A leucine on a helix, beside a loop crowded with arginines and glutamates, is the landmark of this site on the RiboL-PSP-HEPN domain-containing protein from Gammaproteobacteria. Every structure and binding effect described here is a computed prediction, and none has been measured.

Target sequence: MSKAKDNFENAIQDSERILQAYDQLNQIEGREREPEELKRAALIMTLTAWETYVEDIIEERLTADLRTLEGSKVASFITSTLERELRYFHTPNSKNTKGMFERYLHLDVTEAWTWIDGDAEQVKSKLNQWIKKRGEAVHRSVSDKQAAHLVNRQDMNKCLTFFKKLVETTNSALDGV

Starting minibinder, 63 residues: SRRRRRLRRLMRELAPIFAEFFERWISSEDPEISEAVRRFAAELSSDVFPLIIENLLERIRRR

This is the structural model for those sequences.
């Protein structure tokens, strides 16, 4: 079990706890309003957990791949280059994720994203849709007083399931190398 | 450093969302609602949520 995957699983629990609070507030008798803020918070937390996993797993595996070169100038150059690139890595969409794994680990992990009808393109498309919704969740609170329904509660279950499966399949693809 | 930058970005994005939530819900006249909100705030286990809650409470205290 990788440390990056363990950290992802811990982070996703915070999203689950936010949604449990959402459910508890909705079950209280007499309530007529939805705590929509908690769904937006859980969405942001979930996507941040995925972003963190991508950065952490690449660093974790690259460090392992470079272990026989530890202390060398070439290893330092490679790790410094990764750290500079990660400083500006903000959008873990399918294209950027593929590029990072290919450059540093020489593997197209997105080819393993096949749990939706065996079709990696469906998974890539869904990932890109969730990333777009995260951006909307961050910007919605000030300018959109009528649109309280960025995602429904069932969509949040689909979101959690999707990113858990995405991390699982990405992690398994790296273990096969 | 990278982890700390990411934590700060997350706190910046979530703080206004949680502030809106707590302002609407923690002062509810329904004691069952107010207690559920306080339990949620107390039972978060990640490093992120205690820091967010401390930041929100500090902002409220300064008002």
């Amino acid at each position: 079990m990788s440390k990056a995957k363990d950290n992802f699983e811990n982070a996703i629990q915070d999203s689950e706890r936010i949604l449990q609070a959402y459910d508890q507030l909705n079950q209280i008798e007499g309530r007529e309003r939805e705590p929509e803020e908690l769904k937006r918070a859980a969405l942001i937390m979930t996507l941040t957990a995925w972003e963190t996993y991508v950065e952490d797993i690449i660093e974790e595996r690259l460090t392992a791949d470079l272990r026989t070169l530890e202390g060398s100038k070439v290893a330092s150059f490679i790790t410094s280059t990764l750290e500079r690139e990660l400083r500006y890595f903000h959008t873990p969409n399918s294209k950027n994720t593929k590029g990072m794994f290919e450059r540093y680990l020489h593997l197209d992990v997105t080819e393993a994203w096949t749990w939706i009808d065996g079709d990696a393109e469906q998974v890539k498309s869904k990932l890109n849709q969730w990333i777009k919704k995260r951006g909307e969740a961050v910007h919605r609170s000030v300018s959109d007083k009528q649109a309280a329904h960025l995602v429904n509660r069932q969509d949040m279950n689909k979101c959690l399931t999707f990113f858990k499966k995405l991390v699982e399949t990405t992690n398994s693809a790296l273990d096969g190398v | 450093s990278r982890r700390r930058r990411r934590l700060r970005r997350l706190m910046r994005e979530l703080a206004p969302i949680f502030a809106e939530f707590f302002e609407r819900w923690i002062s509810s006249e329904d004691p069952e609602i107010s207690e559920a909100v306080r339990r949620f705030a107390a039972e978060l286990s990640s490093d992120v949520f205690p820091l967010i809650i401390e930041n929100l409470l500090e902002r409220i205290r300064r008002r």

That leucine, target Leu25, meets binder Phe21, Trp25 and Val37. The binder's first helix supplies most of the interface, with its second and third helices adding to it. Each mutant is built on and compared with the current lead, initially this starting design.

Phe18Tyr with Phe21Asn would impair recognition of the target. True?

Result: True, predicted recognition is severely impaired. In the lead's first helix, Phe18 rests on target Ile18 and Ala41, and Phe21 sits among target Leu25, Pro35, Glu37 and Leu38. The mutant cannot be placed reliably. A small, polar asparagine probably fills that largely hydrophobic pocket poorly, though this pair does not separate the two effects.

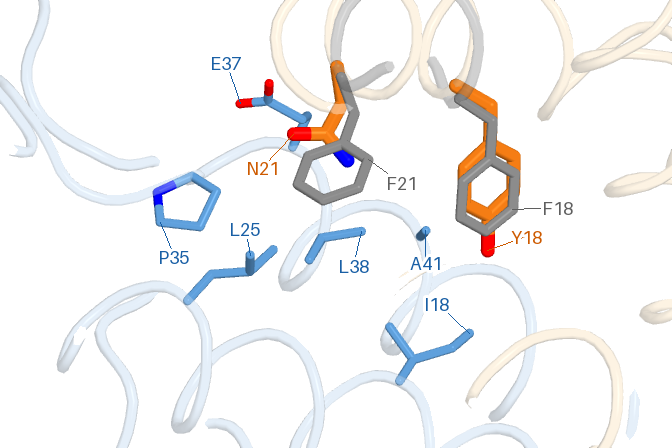
Phe18Tyr and Phe21Asn, with old side chains gray, new ones orange, and target residues including Ile18, Leu25 and Leu38 blue. These views use one predicted model apiece and draw its polar contacts as dashes; the discussion ignores those that don't recur across predictions.

What is the binding consequence of Ala36Glu with Ser46Thr?

Result: Predicted binding is essentially unaltered, and the lead stays. On the second helix, Glu36 lies against target Gln24 and Leu25, where alanine made only glancing contact. In the following binder loop, Thr46 loses serine's hydrogen bond to target Asp14. Gain and loss may cancel.

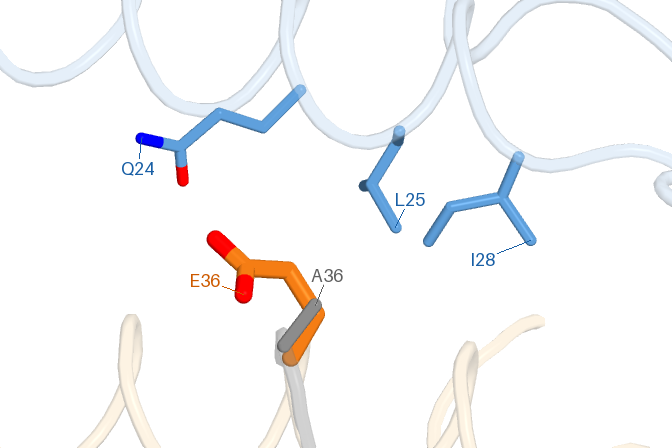
Ala36Glu with target Gln24, Leu25 and Ile28.

I need a binder at least as good as the current lead. Does Arg2Tyr with Arg24Met clear that bar?

Result: Yes, it roughly matches the lead in prediction, without replacing it. Tyr2 trades salt bridges to target Glu55, Asp56 and Glu59 for hydrogen bonds to Glu59 and Glu83, and Met24 gives up a bridge to target Glu37. Binder Arg3 picks up target Asp56 and Glu59, which may compensate.

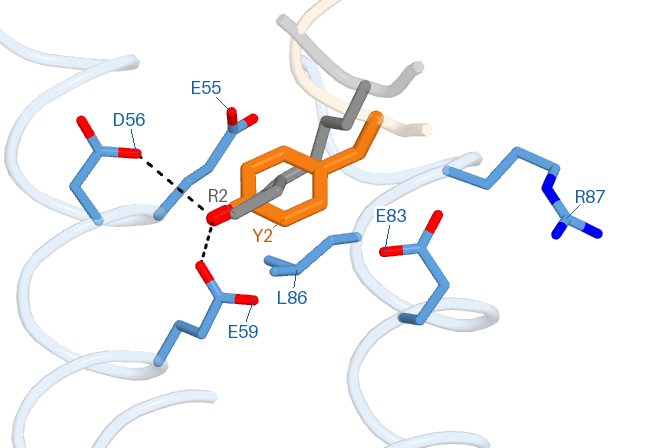
Arg2Tyr with target Glu55, Asp56, Glu59, Glu83 and Leu86.

I'm curious: does Arg24Ala with Phe49Met hold the target more firmly than the current lead does?

Result: Yes, more firmly as modelled, and both mutations are carried forward. Late in the first helix, Ala24 loses the salt bridge to target Glu37 but also removes a positive charge beside target Arg33. On the third helix, Met49 keeps contact with target Met45 while leaving Asp14 and Ile18. Relief of repulsion is a plausible reason, but neither mutation is tested alone.

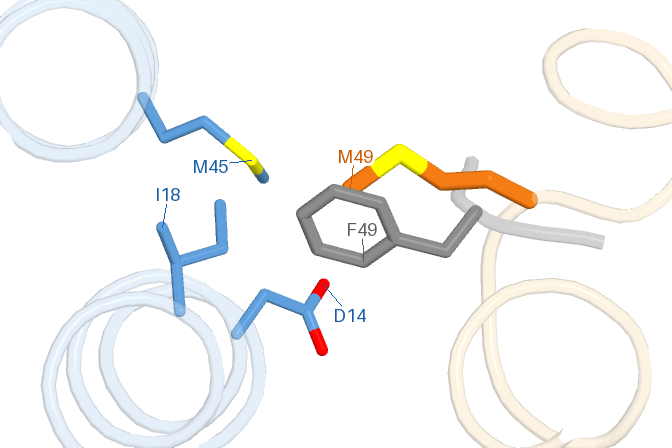
Phe49Met with target Asp14, Ile18 and Met45.

If Pro50Glu goes into the binder, is the complex more or less stable?

Result: It is predicted to be about equally stable, so the lead is unchanged. Neither proline nor glutamate makes lasting contact with the target from this third-helix position, which may be why such different side chains fare alike.

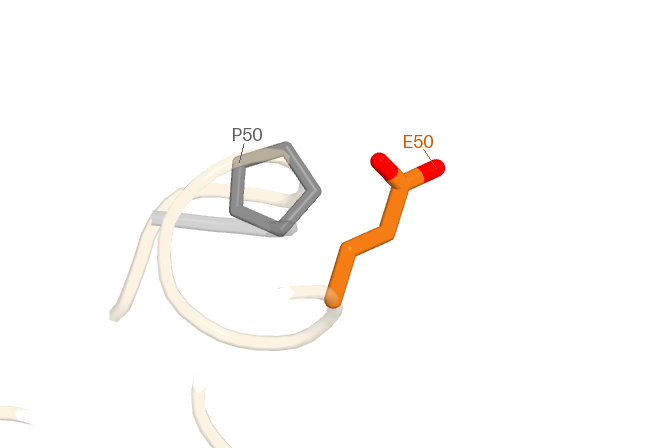
Pro50Glu, with the old binder overlaid on the new pose and no target residue near enough to draw.

Ile33Arg with Met49Gly would impair recognition. True?

Result: True, predicted recognition is impaired. On the binder's second helix, the new arginine still lies against target Ile28 and Arg31, but brings a positive charge toward the latter. Gly49 has no side chain to reach target Met45, and glycine also tends to loosen helices. Either change could be responsible.

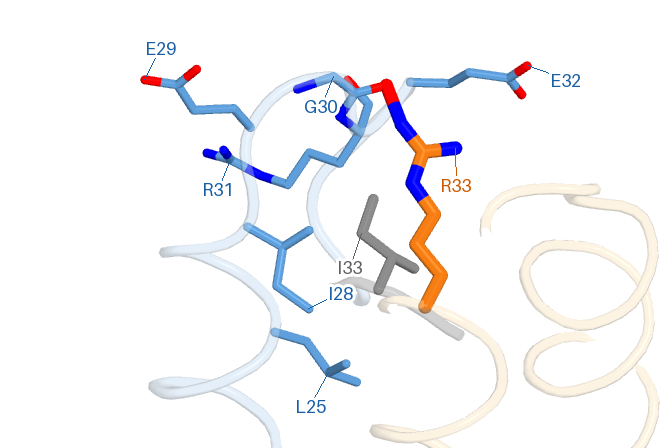
Ile33Arg with target Leu25, Ile28 and Arg31.

How would you summarise the effect of Phe21Trp with Ile33Trp on binding?

Result: Predicted binding is greatly reduced. Trp21 keeps most of phenylalanine's partners but loses target Pro35, while Trp33 shifts from target Ile28 and Arg31 to Leu25 and Glu29. Binder Trp25 also comes off target Leu25, suggesting that the added bulk disturbs a closely fitted cluster.

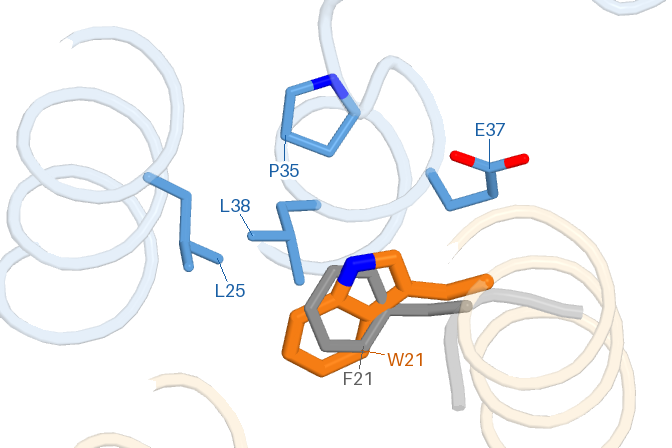
Phe21Trp with target Leu25, Pro35, Glu37 and Leu38.

Is Arg2Asn with Ile17Gln at least as good as the current lead?

Result: No, its predicted binding falls short. Asn2 hydrogen-bonds to the backbone of target Glu83 but forfeits the salt bridges to Glu55, Asp56 and Glu59. Midway along the first helix, Gln17 leaves target Glu37, hydrogen-bonds to Arg40 and touches Ala41 and Ile44. The new contacts apparently do not repay those lost.

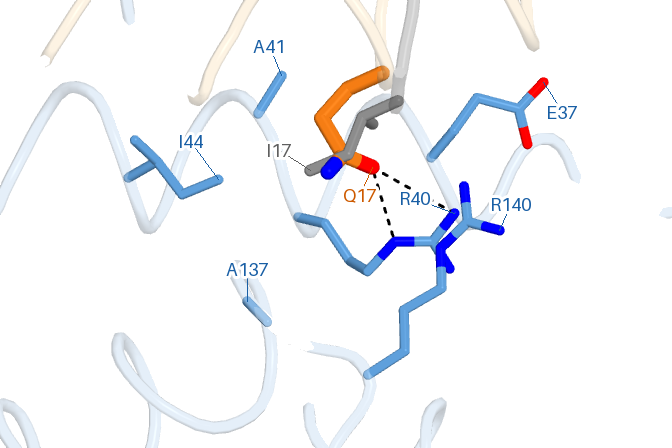
Ile17Gln with target Glu37, Arg40, Ala41 and Ile44.

Could you tell me whether Ile33Leu leaves the target more firmly bound?

Result: No, the predicted hold is far weaker. Leucine touches target Ile28 and Arg31 just as isoleucine does, yet binder Trp25 and Val37 both lose target Leu25. Leucine and isoleucine differ only in where they branch, so shape at this position seems to influence how its neighbours fit.

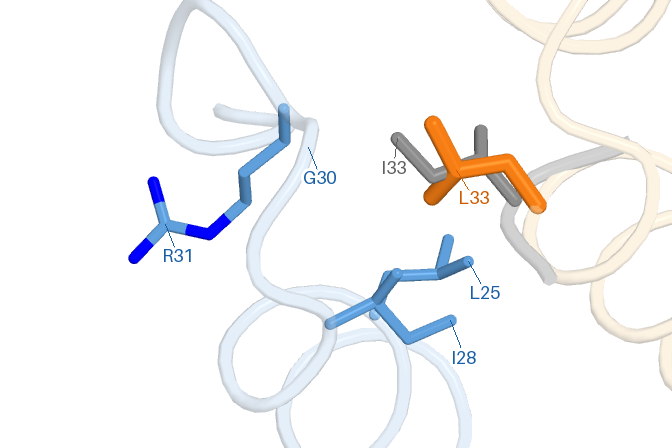
Ile33Leu with target Leu25, Ile28, Gly30 and Arg31.

Would Arg9Tyr with Trp25Tyr make the complex more or less stable?

Result: Less stable, by prediction. Binder Arg9 pairs with target Glu51 and leans on His90, whereas Tyr9 finds no consistent partner. Trp25 spans target Leu25, Arg31, Arg33, Glu34 and Pro35, while the smaller Tyr25 manages only Pro35 and a hydrogen bond to the Arg33 backbone. Both losses may matter.

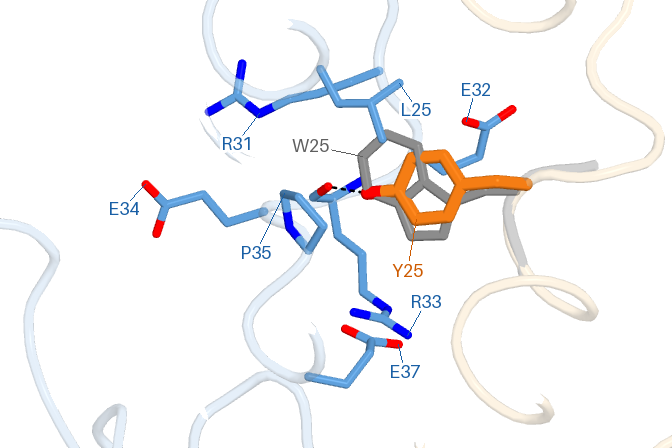
Trp25Tyr with target Leu25, Arg31, Arg33, Glu34 and Pro35.

Glu13Arg with Glu43Asp would impair recognition. True?

Result: True, recognition is expected to suffer. In the first helix, Glu13 forms a salt bridge with target Arg134. Arg13 puts a like charge there instead, which may outweigh its new contacts with target Glu51 and Ile44. On the second helix, Asp43 loses only a faint contact with target Arg17.

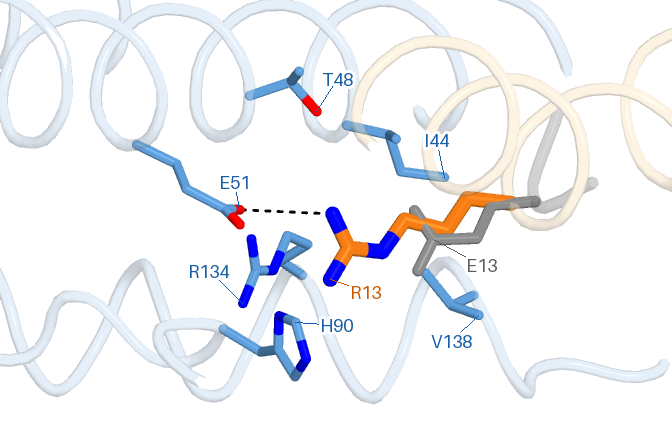
Glu13Arg with target Ile44, Glu51, Arg134 and Val138.

What does Arg2Gln with Glu13Gln do to binding?

Result: It reduces predicted binding. Gln2 still touches target Leu86 and adds a hydrogen bond to the Glu83 backbone, and Gln13 still touches target Val138. Both positions lose their salt bridges, however, so neutral amides appear to be poor substitutes for this pair of charges.

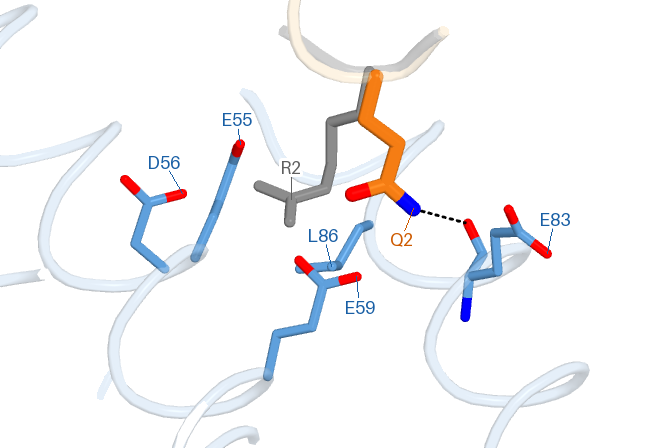
Arg2Gln with target Glu55, Asp56, Glu59, Glu83 and Leu86.

Does Ile33Arg with Phe40Trp meet the standard of the current lead?

Result: No, it is predicted to fall far short. On the second helix, Phe40 nestles among target Ile18, Ala21 and Leu38, but the larger Trp40 retains only Ala21. The binder's new Arg33 merely grazes target Leu25 and the adjoining loop. The drop is steeper than in the earlier Ile33Arg mutant, hinting that tryptophan fits poorly here, although it is not tested alone.

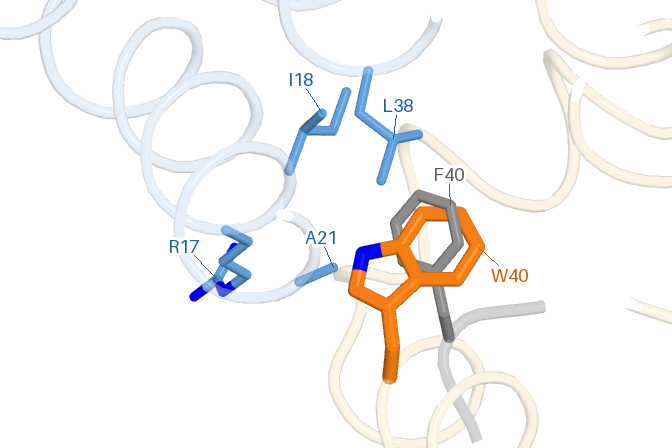
Phe40Trp with target Arg17, Ile18, Ala21 and Leu38.

I wonder, does Trp25Phe leave the target bound more firmly than the current lead does?

Result: No, about as firmly in the model, and the lead keeps its tryptophan. Phe25 covers less of the target, retaining its Arg33 and Pro35, while binder Phe18 gains target Leu38. A nonpolar ring against the loop's proline may supply most of what this position needs.

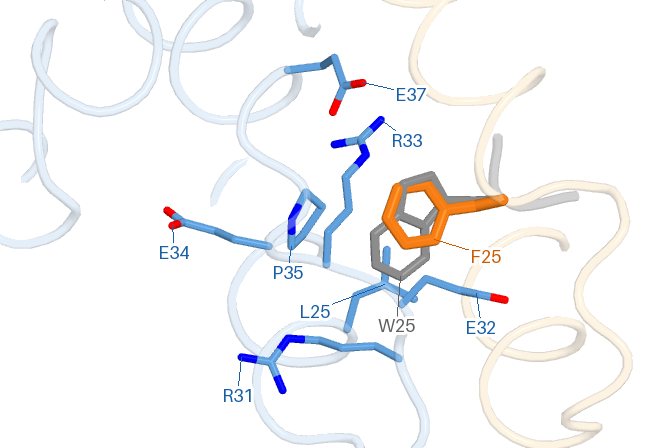
Trp25Phe with target Leu25, Arg31, Arg33, Glu34 and Pro35.

With Ile33Val and Val48Glu in the binder, is the complex more or less stable?

Result: It is computed to be less stable. Valine branches like isoleucine but is one carbon smaller, and it keeps target Ile28 while losing Arg31. On the third helix, Val48 only brushes target Asp14, and Glu48 has no regular partner. The shorter reach at position 33 or an added negative charge near that aspartate could account for the decline.

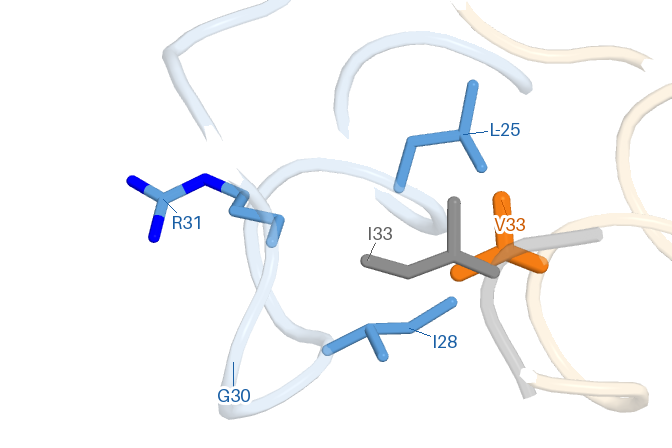
Ile33Val with target Leu25, Ile28, Gly30 and Arg31.

Phe18Tyr on its own would impair recognition. True?

Result: Not true; predicted recognition improves, and this mutant becomes the current lead. Tyr18 stays on target Ala41 but leaves target Ile18, and binder Val37 loses target Leu25. No new hydrogen bond to the target appears, so the contacts do not explain the gain. The outcome does point to Phe21Asn as the likelier cause of the first mutant's collapse, though the lead has changed since then.

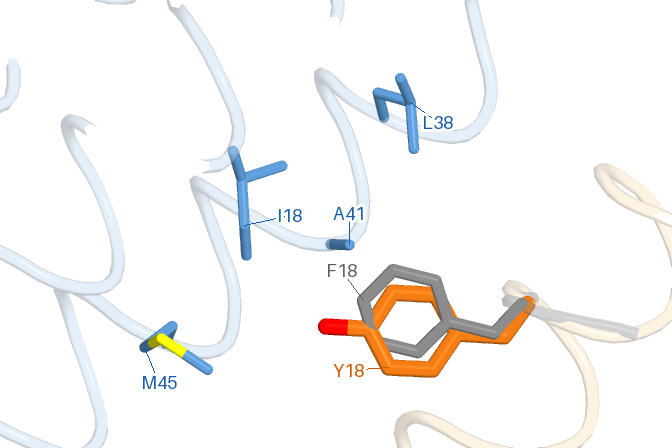
Phe18Tyr with target Ile18, Leu38, Ala41 and Met45.

What is the binding consequence of Ile33Val with Ala36Glu?

Result: Predicted binding is sharply reduced, and the lead stands. In the lead, Ile33 lies against target Ile28 and Arg31, and Ala36 against target Leu25. The mutant's placement is too uncertain for its contacts to be read. Ala36Glu appeared earlier in a neutral pair and Ile33Val in a losing one, which casts more suspicion on the valine, but the two may also combine badly, one helical turn apart.

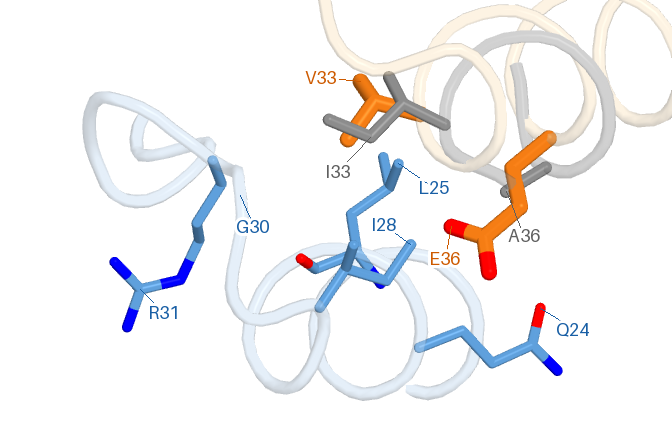
Ile33Val and Ala36Glu, overlaid on the earlier design's pose, with target Gln24, Leu25, Ile28 and Arg31.

The best design overall carries Phe18Tyr, Arg24Ala and Phe49Met. It is predicted to bind far better than the starting design, and its interface is modelled with confidence.

Final minibinder: SRRRRRLRRLMRELAPIYAEFFEAWISSEDPEISEAVRRFAAELSSDVMPLIIENLLERIRRR

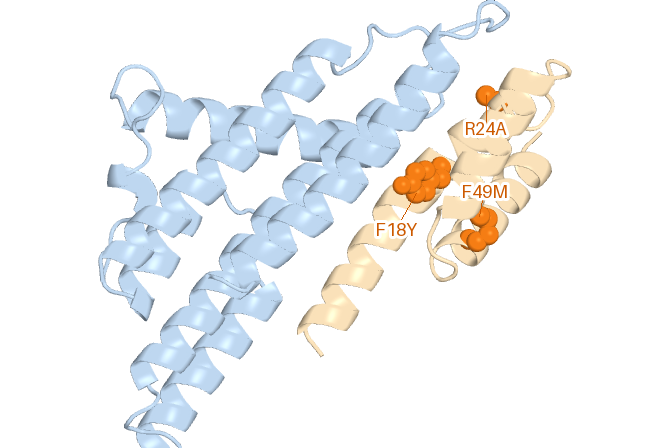
The whole final complex, with the target pale blue, the binder pale orange, and side chains that differ from the start as orange spheres.

What does this target want from a binder?

The predictions favor a closely fitted hydrophobic cluster around target Leu25, Leu38 and the loop between them. The binder supplies it with phenylalanines at 21 and 40, tryptophan or phenylalanine at 25, and isoleucine at 33. Every mutant that replaces that isoleucine fares worse, even when leucine is the only change. At binder position 18, against target Ala41, tyrosine is preferred to phenylalanine.

Along the first helix, the favored design matches charges: Arg2 faces the acidic patch around target Glu55, Arg9 pairs with target Glu51, and Glu13 with target Arg134. That evidence comes from paired mutations, and tyrosine is tolerated at position 2 in a mutant where binder Arg3 takes over salt bridges. Alanine at 24 and methionine at 49 are favored together, while position 50 accepts proline or glutamate.

The models argue against reshaping binder position 33, putting a small polar residue at 21, enlarging 21 or 40 to tryptophan, and removing or reversing the first helix's paired charges without compensation.